Substitutions in a minibinder against an Arsenicicoccus DUF2505 domain-containing protein

The site on this Arsenicicoccus DUF2505 domain-containing protein poses a mixed chemical problem. Nonpolar side chains lie among charged groups and exposed backbone, so a binder must cover greasy surface while replacing the hydrogen bonds that polar atoms make with water. All structures and binding effects described here are computed, and none is measured.

Target sequence: MVSWPRRGRPRPTPTLTRPDVERLGLARQDRVLAVLEAPSSDLRLVITQHQLVLLPDVGTPVARPWHLVDRGAWSREDDALTVTWVDGSAAWRFALPEPDATALAALRERVQASVITHHDVKVHGGRGSVRVVVRNDLATREVLVQTLYGQGVVAGDPAVERAVASATAELRDAVGLPPQD

Starting binder, 94 residues: MIILKKKELKKLKEESLKKIVKELGIKDPKELFKNLPELKKKLKKELRKKLGLPEDEPIKMSILQGKSGGEDFIVILYEDKIFEIPFSELLKKN

Backbone model:
Amino acid sequence: MVSWPRRGRPRPTPTLTRPDVERLGLARQDRVLAVLEAPSSDLRLVITQHQLVLLPDVGTPVARPWHLVDRGAWSREDDALTVTWVDGSAAWRFALPEPDATALAALRERVQASVITHHDVKVHGGRGSVRVVVRNDLATREVLVQTLYGQGVVAGDPAVERAVASATAELRDAVGLPPQD
Amino acid sequence: MIILKKKELKKLKEESLKKIVKELGIKDPKELFKNLPELKKKLKKELRKKLGLPEDEPIKMSILQGKSGGEDFIVILYEDKIFEIPFSELLKKN
């Protein structure tokens, strides 16, 4: 039986109330590291140790583990944060004219923490690139392999897919994963 | 009271957004995303009509801009689901 800690509960950050933290439903080992406010969308982006969470003012939060995030980049030109995904979903764009720099750093660090290694493969005679990335699920420690096709790369092209398969096999071997098949 | 699957909900949102875009004469995604709170208000109103709900029925929804392959998307968090609708889809007839 796990006893309840004697030290008081962690205080919510200034941007999260106790009901907000309860709505997140975080696993016991998870914790909030930072929050970015996107008021034009009525959302807060909650950076936790294990996941990126969209917390609406009302309704159910949407959580995604860090290994599904390809990158998060804030643009001063656009005053916006763009989060891109490894699964081809539409990138999310949040208007953040004066974002908390510490929160942006936390987001980038969490994405980096989920990356074990990668291999870039040139395709189409050097005109395109594919990145094979080995990621870590930060909650479960599962190791995963992902393929990120660069702009203009024809997925399904036999030469491209052969190069991807070769790089994937090499990286799986390097990190101790069994061969696919 | 209508209970709809995710695909049917997406179609309903697409039809509602097409109506809004047509009524406002919007041809450019920048115009659509300029005022997300107003877009959310209009979309909720259309969804209430289509679902046969009272005009003041709460709808738990958030809208944000999405981007993929040089195209803009309307990304909608509705209940515990995410809906991604290309802006180009909203310019299509019917």

Each variant modifies the template, meaning the best design so far.

The substitutions p.Ser62Trp and p.Lys67Val, in the binder's first strand, are expected to reduce affinity sharply. In the template, Ser62 rests on target Leu43, and Lys67 pairs with the backbone of target Ala91. The variant cannot be placed reliably; crowding by tryptophan is one possible cause.

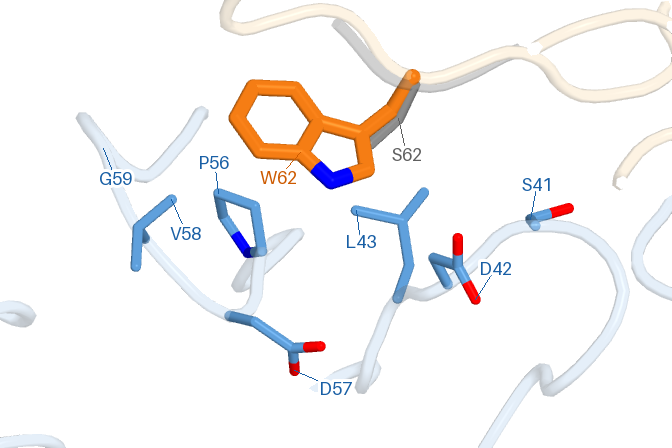
Close-up of p.Ser62Trp near target Ser41, Leu43 and Pro56, with the old side chain gray, the new one orange and target residues blue. The close-ups each come from a single predicted structure, whose polar contacts are dashed; the text goes by what most predictions agree on, which may be fewer bonds.

Combining p.Lys67Met with third-strand p.Glu84Thr also gives a large predicted loss. Binder Lys67 originally lies against target Arg93, while Glu84 hydrogen-bonds to the backbone of target Ala90. No dependable complex emerges, and neither substitution can be singled out.

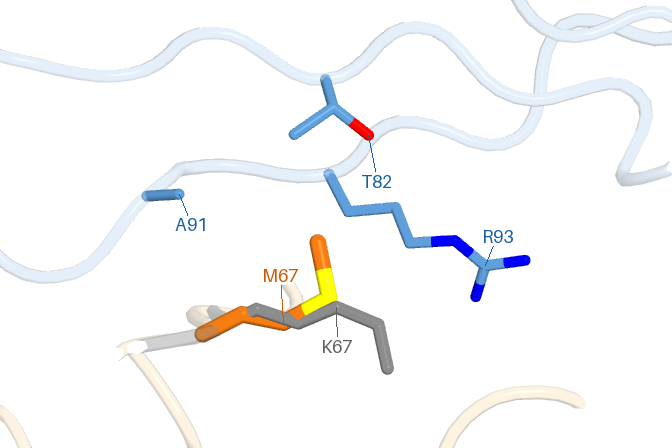
The p.Lys67Met site beside target Thr82, Ala91 and Arg93.

On its own, first-strand p.Ser68Lys is expected to enhance affinity. Lysine keeps serine's contact with target Ala90 and adds a hydrogen bond to the backbone of target Gly88. Its longer reach probably explains the gain, which comes despite binder Val75 and Ile82 losing contact with target Trp92. This variant becomes the template.

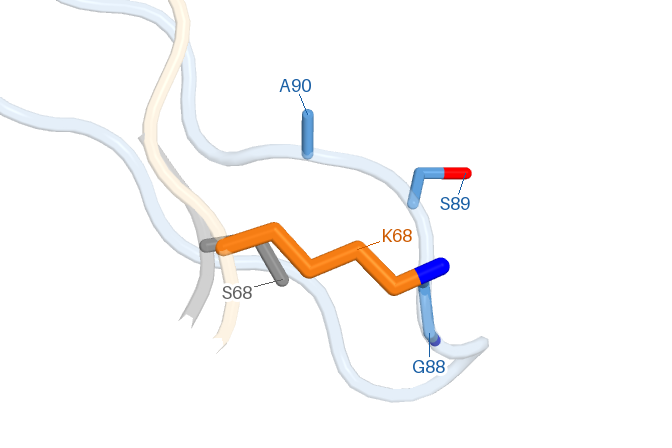
The p.Ser68Lys site with target Gly88, Ser89 and Ala90.

Predicted affinity falls steeply with p.Gly66Ala, in the same strand. The glycine only grazes target Ala91, and the alanine variant has no reliable binding geometry, so the contacts leave the methyl group's cost unexplained.

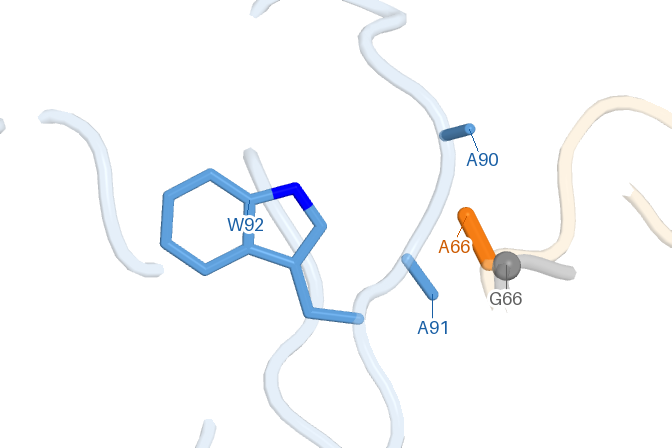
View of p.Gly66Ala near target Ala90, Ala91 and Trp92.

Together, p.Gln65Phe and p.Glu84Lys are expected to reduce affinity greatly. At first-strand position 65, phenylalanine preserves backbone pairing and packing with target Arg93 but loses glutamine's additional hydrogen bond to it. Binder Lys84 gives up glutamate's contacts with target Ser89 and Ala90. Either loss may contribute.

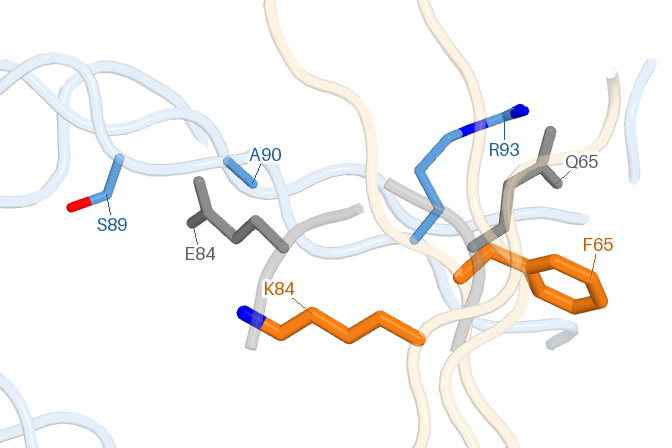
The p.Gln65Phe and p.Glu84Lys sites with target Ser89, Ala90 and Arg93.

Pairing p.Lys40Ala with p.Gln65Phe likewise lowers modelled affinity by a wide margin. Alanine removes the salt bridge from the binder's second helix to target Asp42, and Phe65 again lacks the extra hydrogen bond to target Arg93. New packing by binder Phe33 apparently cannot compensate.

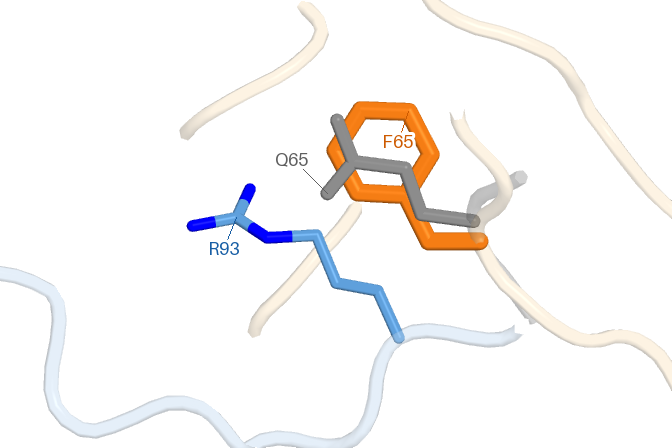
Close-up of p.Gln65Phe beside target Arg93.

The variant with p.Lys68His and second-strand p.Phe73Leu is expected to bind far more weakly. Both original residues touch target Ala90. Histidine may fall short of the target Gly88 backbone that lysine reaches, but there is no trustworthy complex to confirm this.

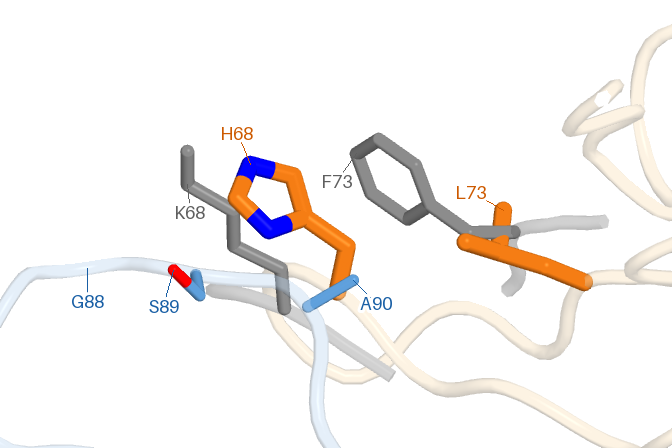
View of p.Lys68His and p.Phe73Leu with target Gly88, Ser89 and Ala90.

With p.Leu77Val in the second strand and p.Glu79Leu in the following loop, computed affinity drops markedly. Binder Leu77 sits against target Pro56 and Val62, whereas the shorter valine only brushes target Leu54 and Val62, suggesting insufficient reach. Binder Leu79 loses glutamate's marginal contact with target Thr60.

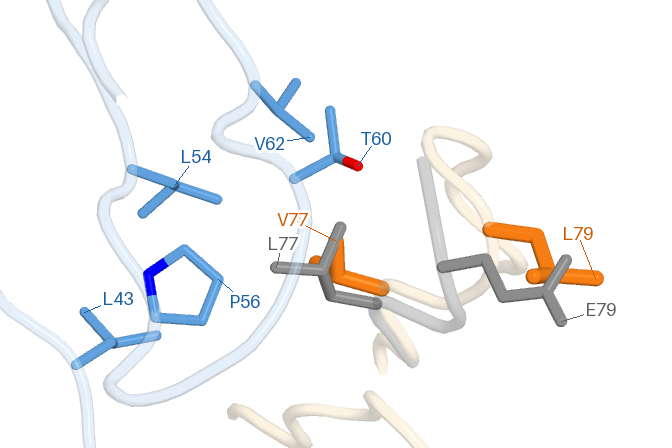
The p.Leu77Val and p.Glu79Leu sites near target Leu54, Pro56, Thr60 and Val62.

A large reduction in affinity is expected from p.Met61Val with p.Lys68Asp. Binder Met61, in a loop, has no persistent target contact, while aspartate cannot donate lysine's hydrogen bond to target Gly88. That explanation is tentative because the variant's placement is uncertain.

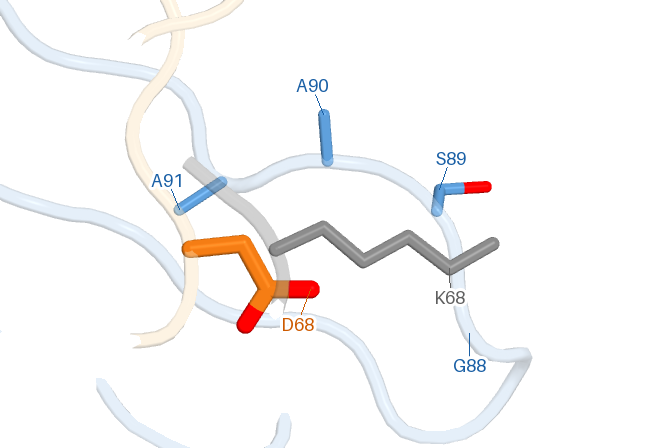
Close-up of p.Lys68Asp beside target Gly88 through Ala91.

The pair p.Lys13Ile and p.Leu64Phe is expected to enhance affinity. First-strand Leu64 touches target Trp92 and Phe94; phenylalanine keeps these contacts and also reaches target Leu43 and Leu54. The ring plausibly fills this nonpolar patch better, although its effect is not separated from that of position 13, which stays off the interface in the first helix. Both substitutions are carried forward.

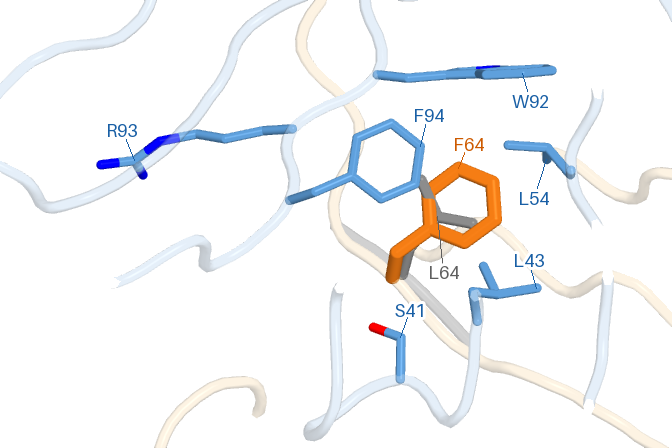
View of p.Leu64Phe among target Leu43, Leu54, Trp92 and Phe94.

Introducing p.Lys40Tyr with p.Gly66Ala raises predicted affinity. Tyrosine trades the salt bridge to target Asp42 for a hydrogen bond and lies against target Ser41 and Asp42. Binder Ala66 only skims target Ala90 and Ala91, while binder Phe33 gains contacts with target Ala80, Arg93 and Phe94. Since Ala66 alone is strongly unfavorable in an earlier template, its effect seems to depend on context. Both substitutions enter the template.

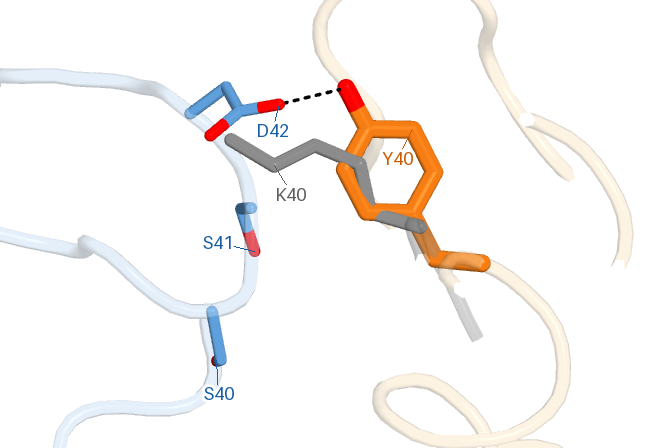
The p.Lys40Tyr site near target Ser40, Ser41 and Asp42, with the old binder superimposed on the new pose.

Affinity is expected to rise with p.Tyr40Lys, p.Leu53Lys and p.Gln65Met. The restored Lys40 regains its salt bridge to target Asp42 and hydrogen-bonds to the backbone of target Pro39 and Ser40. Binder Met65 keeps backbone pairing with target Arg93, and loop position 53 has no lasting contact before or after. Binder Asp80 also gains hydrogen bonds to target Thr60. The added polar contacts may explain the benefit, and all three substitutions are retained.

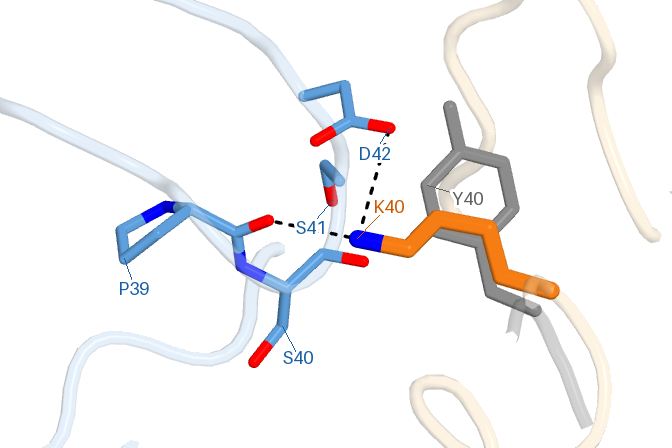
Close-up of p.Tyr40Lys with target Pro39 through Asp42.

The substitutions p.Met61Leu and p.Ile82Leu leave expected affinity essentially unchanged. Either residue at binder position 61 scarcely meets target Ser41 and Asp42, and third-strand position 82 loses only a glancing contact with target Val62. Both positions appear peripheral, and the template stays as it is.

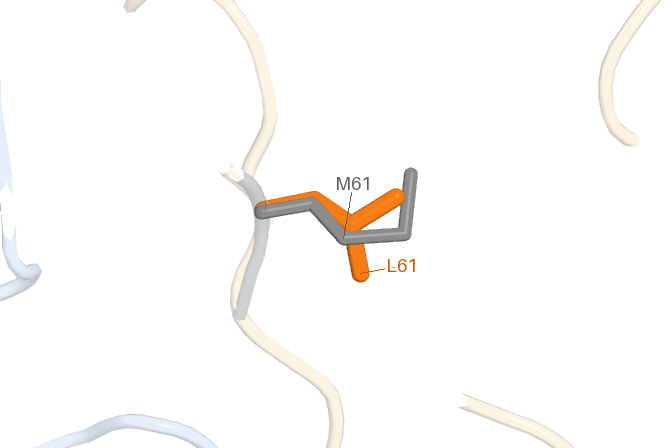
The p.Met61Leu site, with no target residue close enough to be drawn.

In the first strand, p.Ile63Leu with p.Phe64Met is expected to reduce affinity substantially. Leucine retains the backbone hydrogen bonding to target Ser41, and methionine touches the same nonpolar residues as phenylalanine. Binder Leu77 shifts from target Val62 to Pro56. These contacts explain little, though replacing a rigid ring with a flexible chain may loosen the fit.

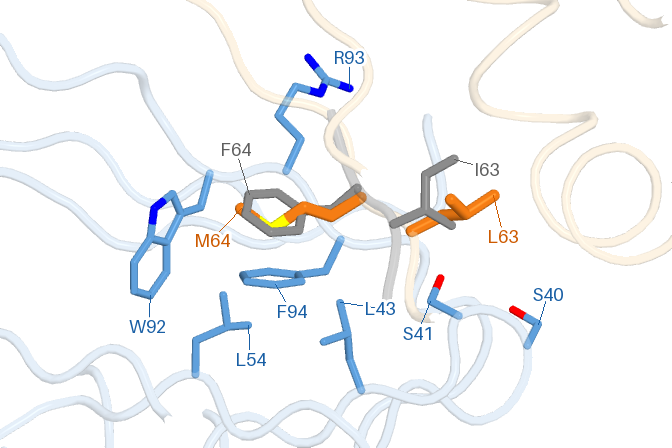
View of p.Ile63Leu and p.Phe64Met near target Ser41, Leu43, Leu54, Trp92 and Phe94.

By itself, p.Ser62Asn causes a large predicted loss of affinity. Asparagine touches target Leu43 and Pro56 but forfeits serine's hydrogen bond to the backbone of target Asp42. Binder Lys40 also loses its bonds to target Pro39 and Ser40, suggesting that the larger side chain disturbs the neighboring polar network.

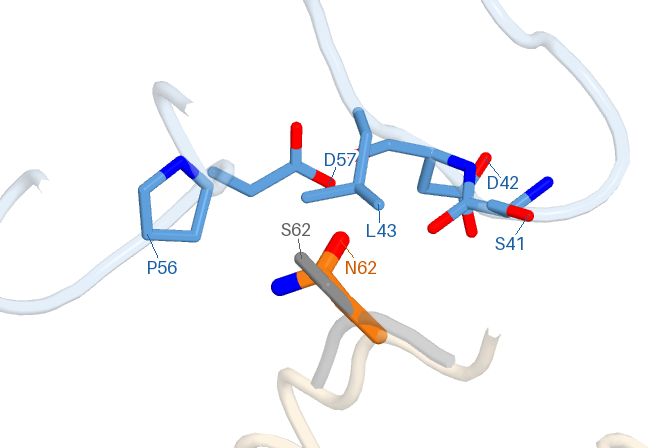
Close-up of p.Ser62Asn beside target Asp42, Leu43 and Pro56.

The best design carries p.Lys13Ile, p.Leu53Lys, p.Leu64Phe, p.Gln65Met, p.Gly66Ala and p.Ser68Lys. It is expected to bind far more tightly than the starting binder, and its interface is modelled with confidence.

Final sequence: MIILKKKELKKLIEESLKKIVKELGIKDPKELFKNLPELKKKLKKELRKKLGKPEDEPIKMSIFMAKKGGEDFIVILYEDKIFEIPFSELLKKN

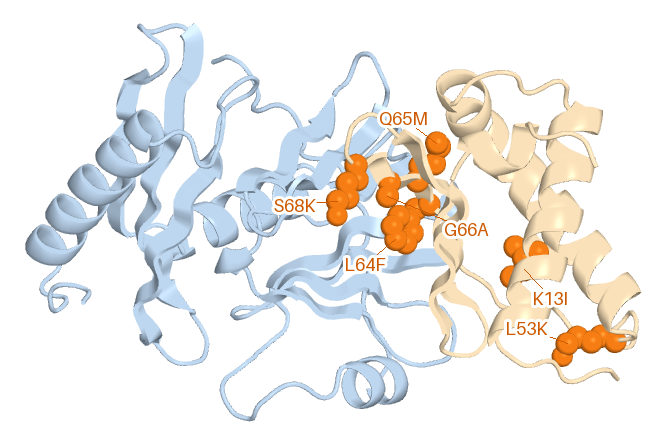
The final complex, with the target pale blue, the binder pale orange and side chains that differ from the start as orange spheres.

Overall, the predictions favor a binder strand whose backbone at positions 63, 65 and 67 pairs with target Ser41, Arg93 and Ala91, respectively. Along it, they prefer a small serine at 62, an aromatic ring at 64 against target Leu43, Leu54, Trp92 and Phe94, and a long hydrogen-bond donor at 68 to reach target Gly88. Around this strand, binder Lys40 and Lys44 complement target Asp42, binder Asp80 bonds to target Thr60, and binder Phe33 and Leu77 supply nonpolar packing. The predictions argue most directly against enlarging Ser62. On evidence from combined substitutions only, they also disfavor alanine at 40, methionine at 64, phenylalanine at 65, valine at 77, and the replacements tried for Lys67, Lys68 and Glu84.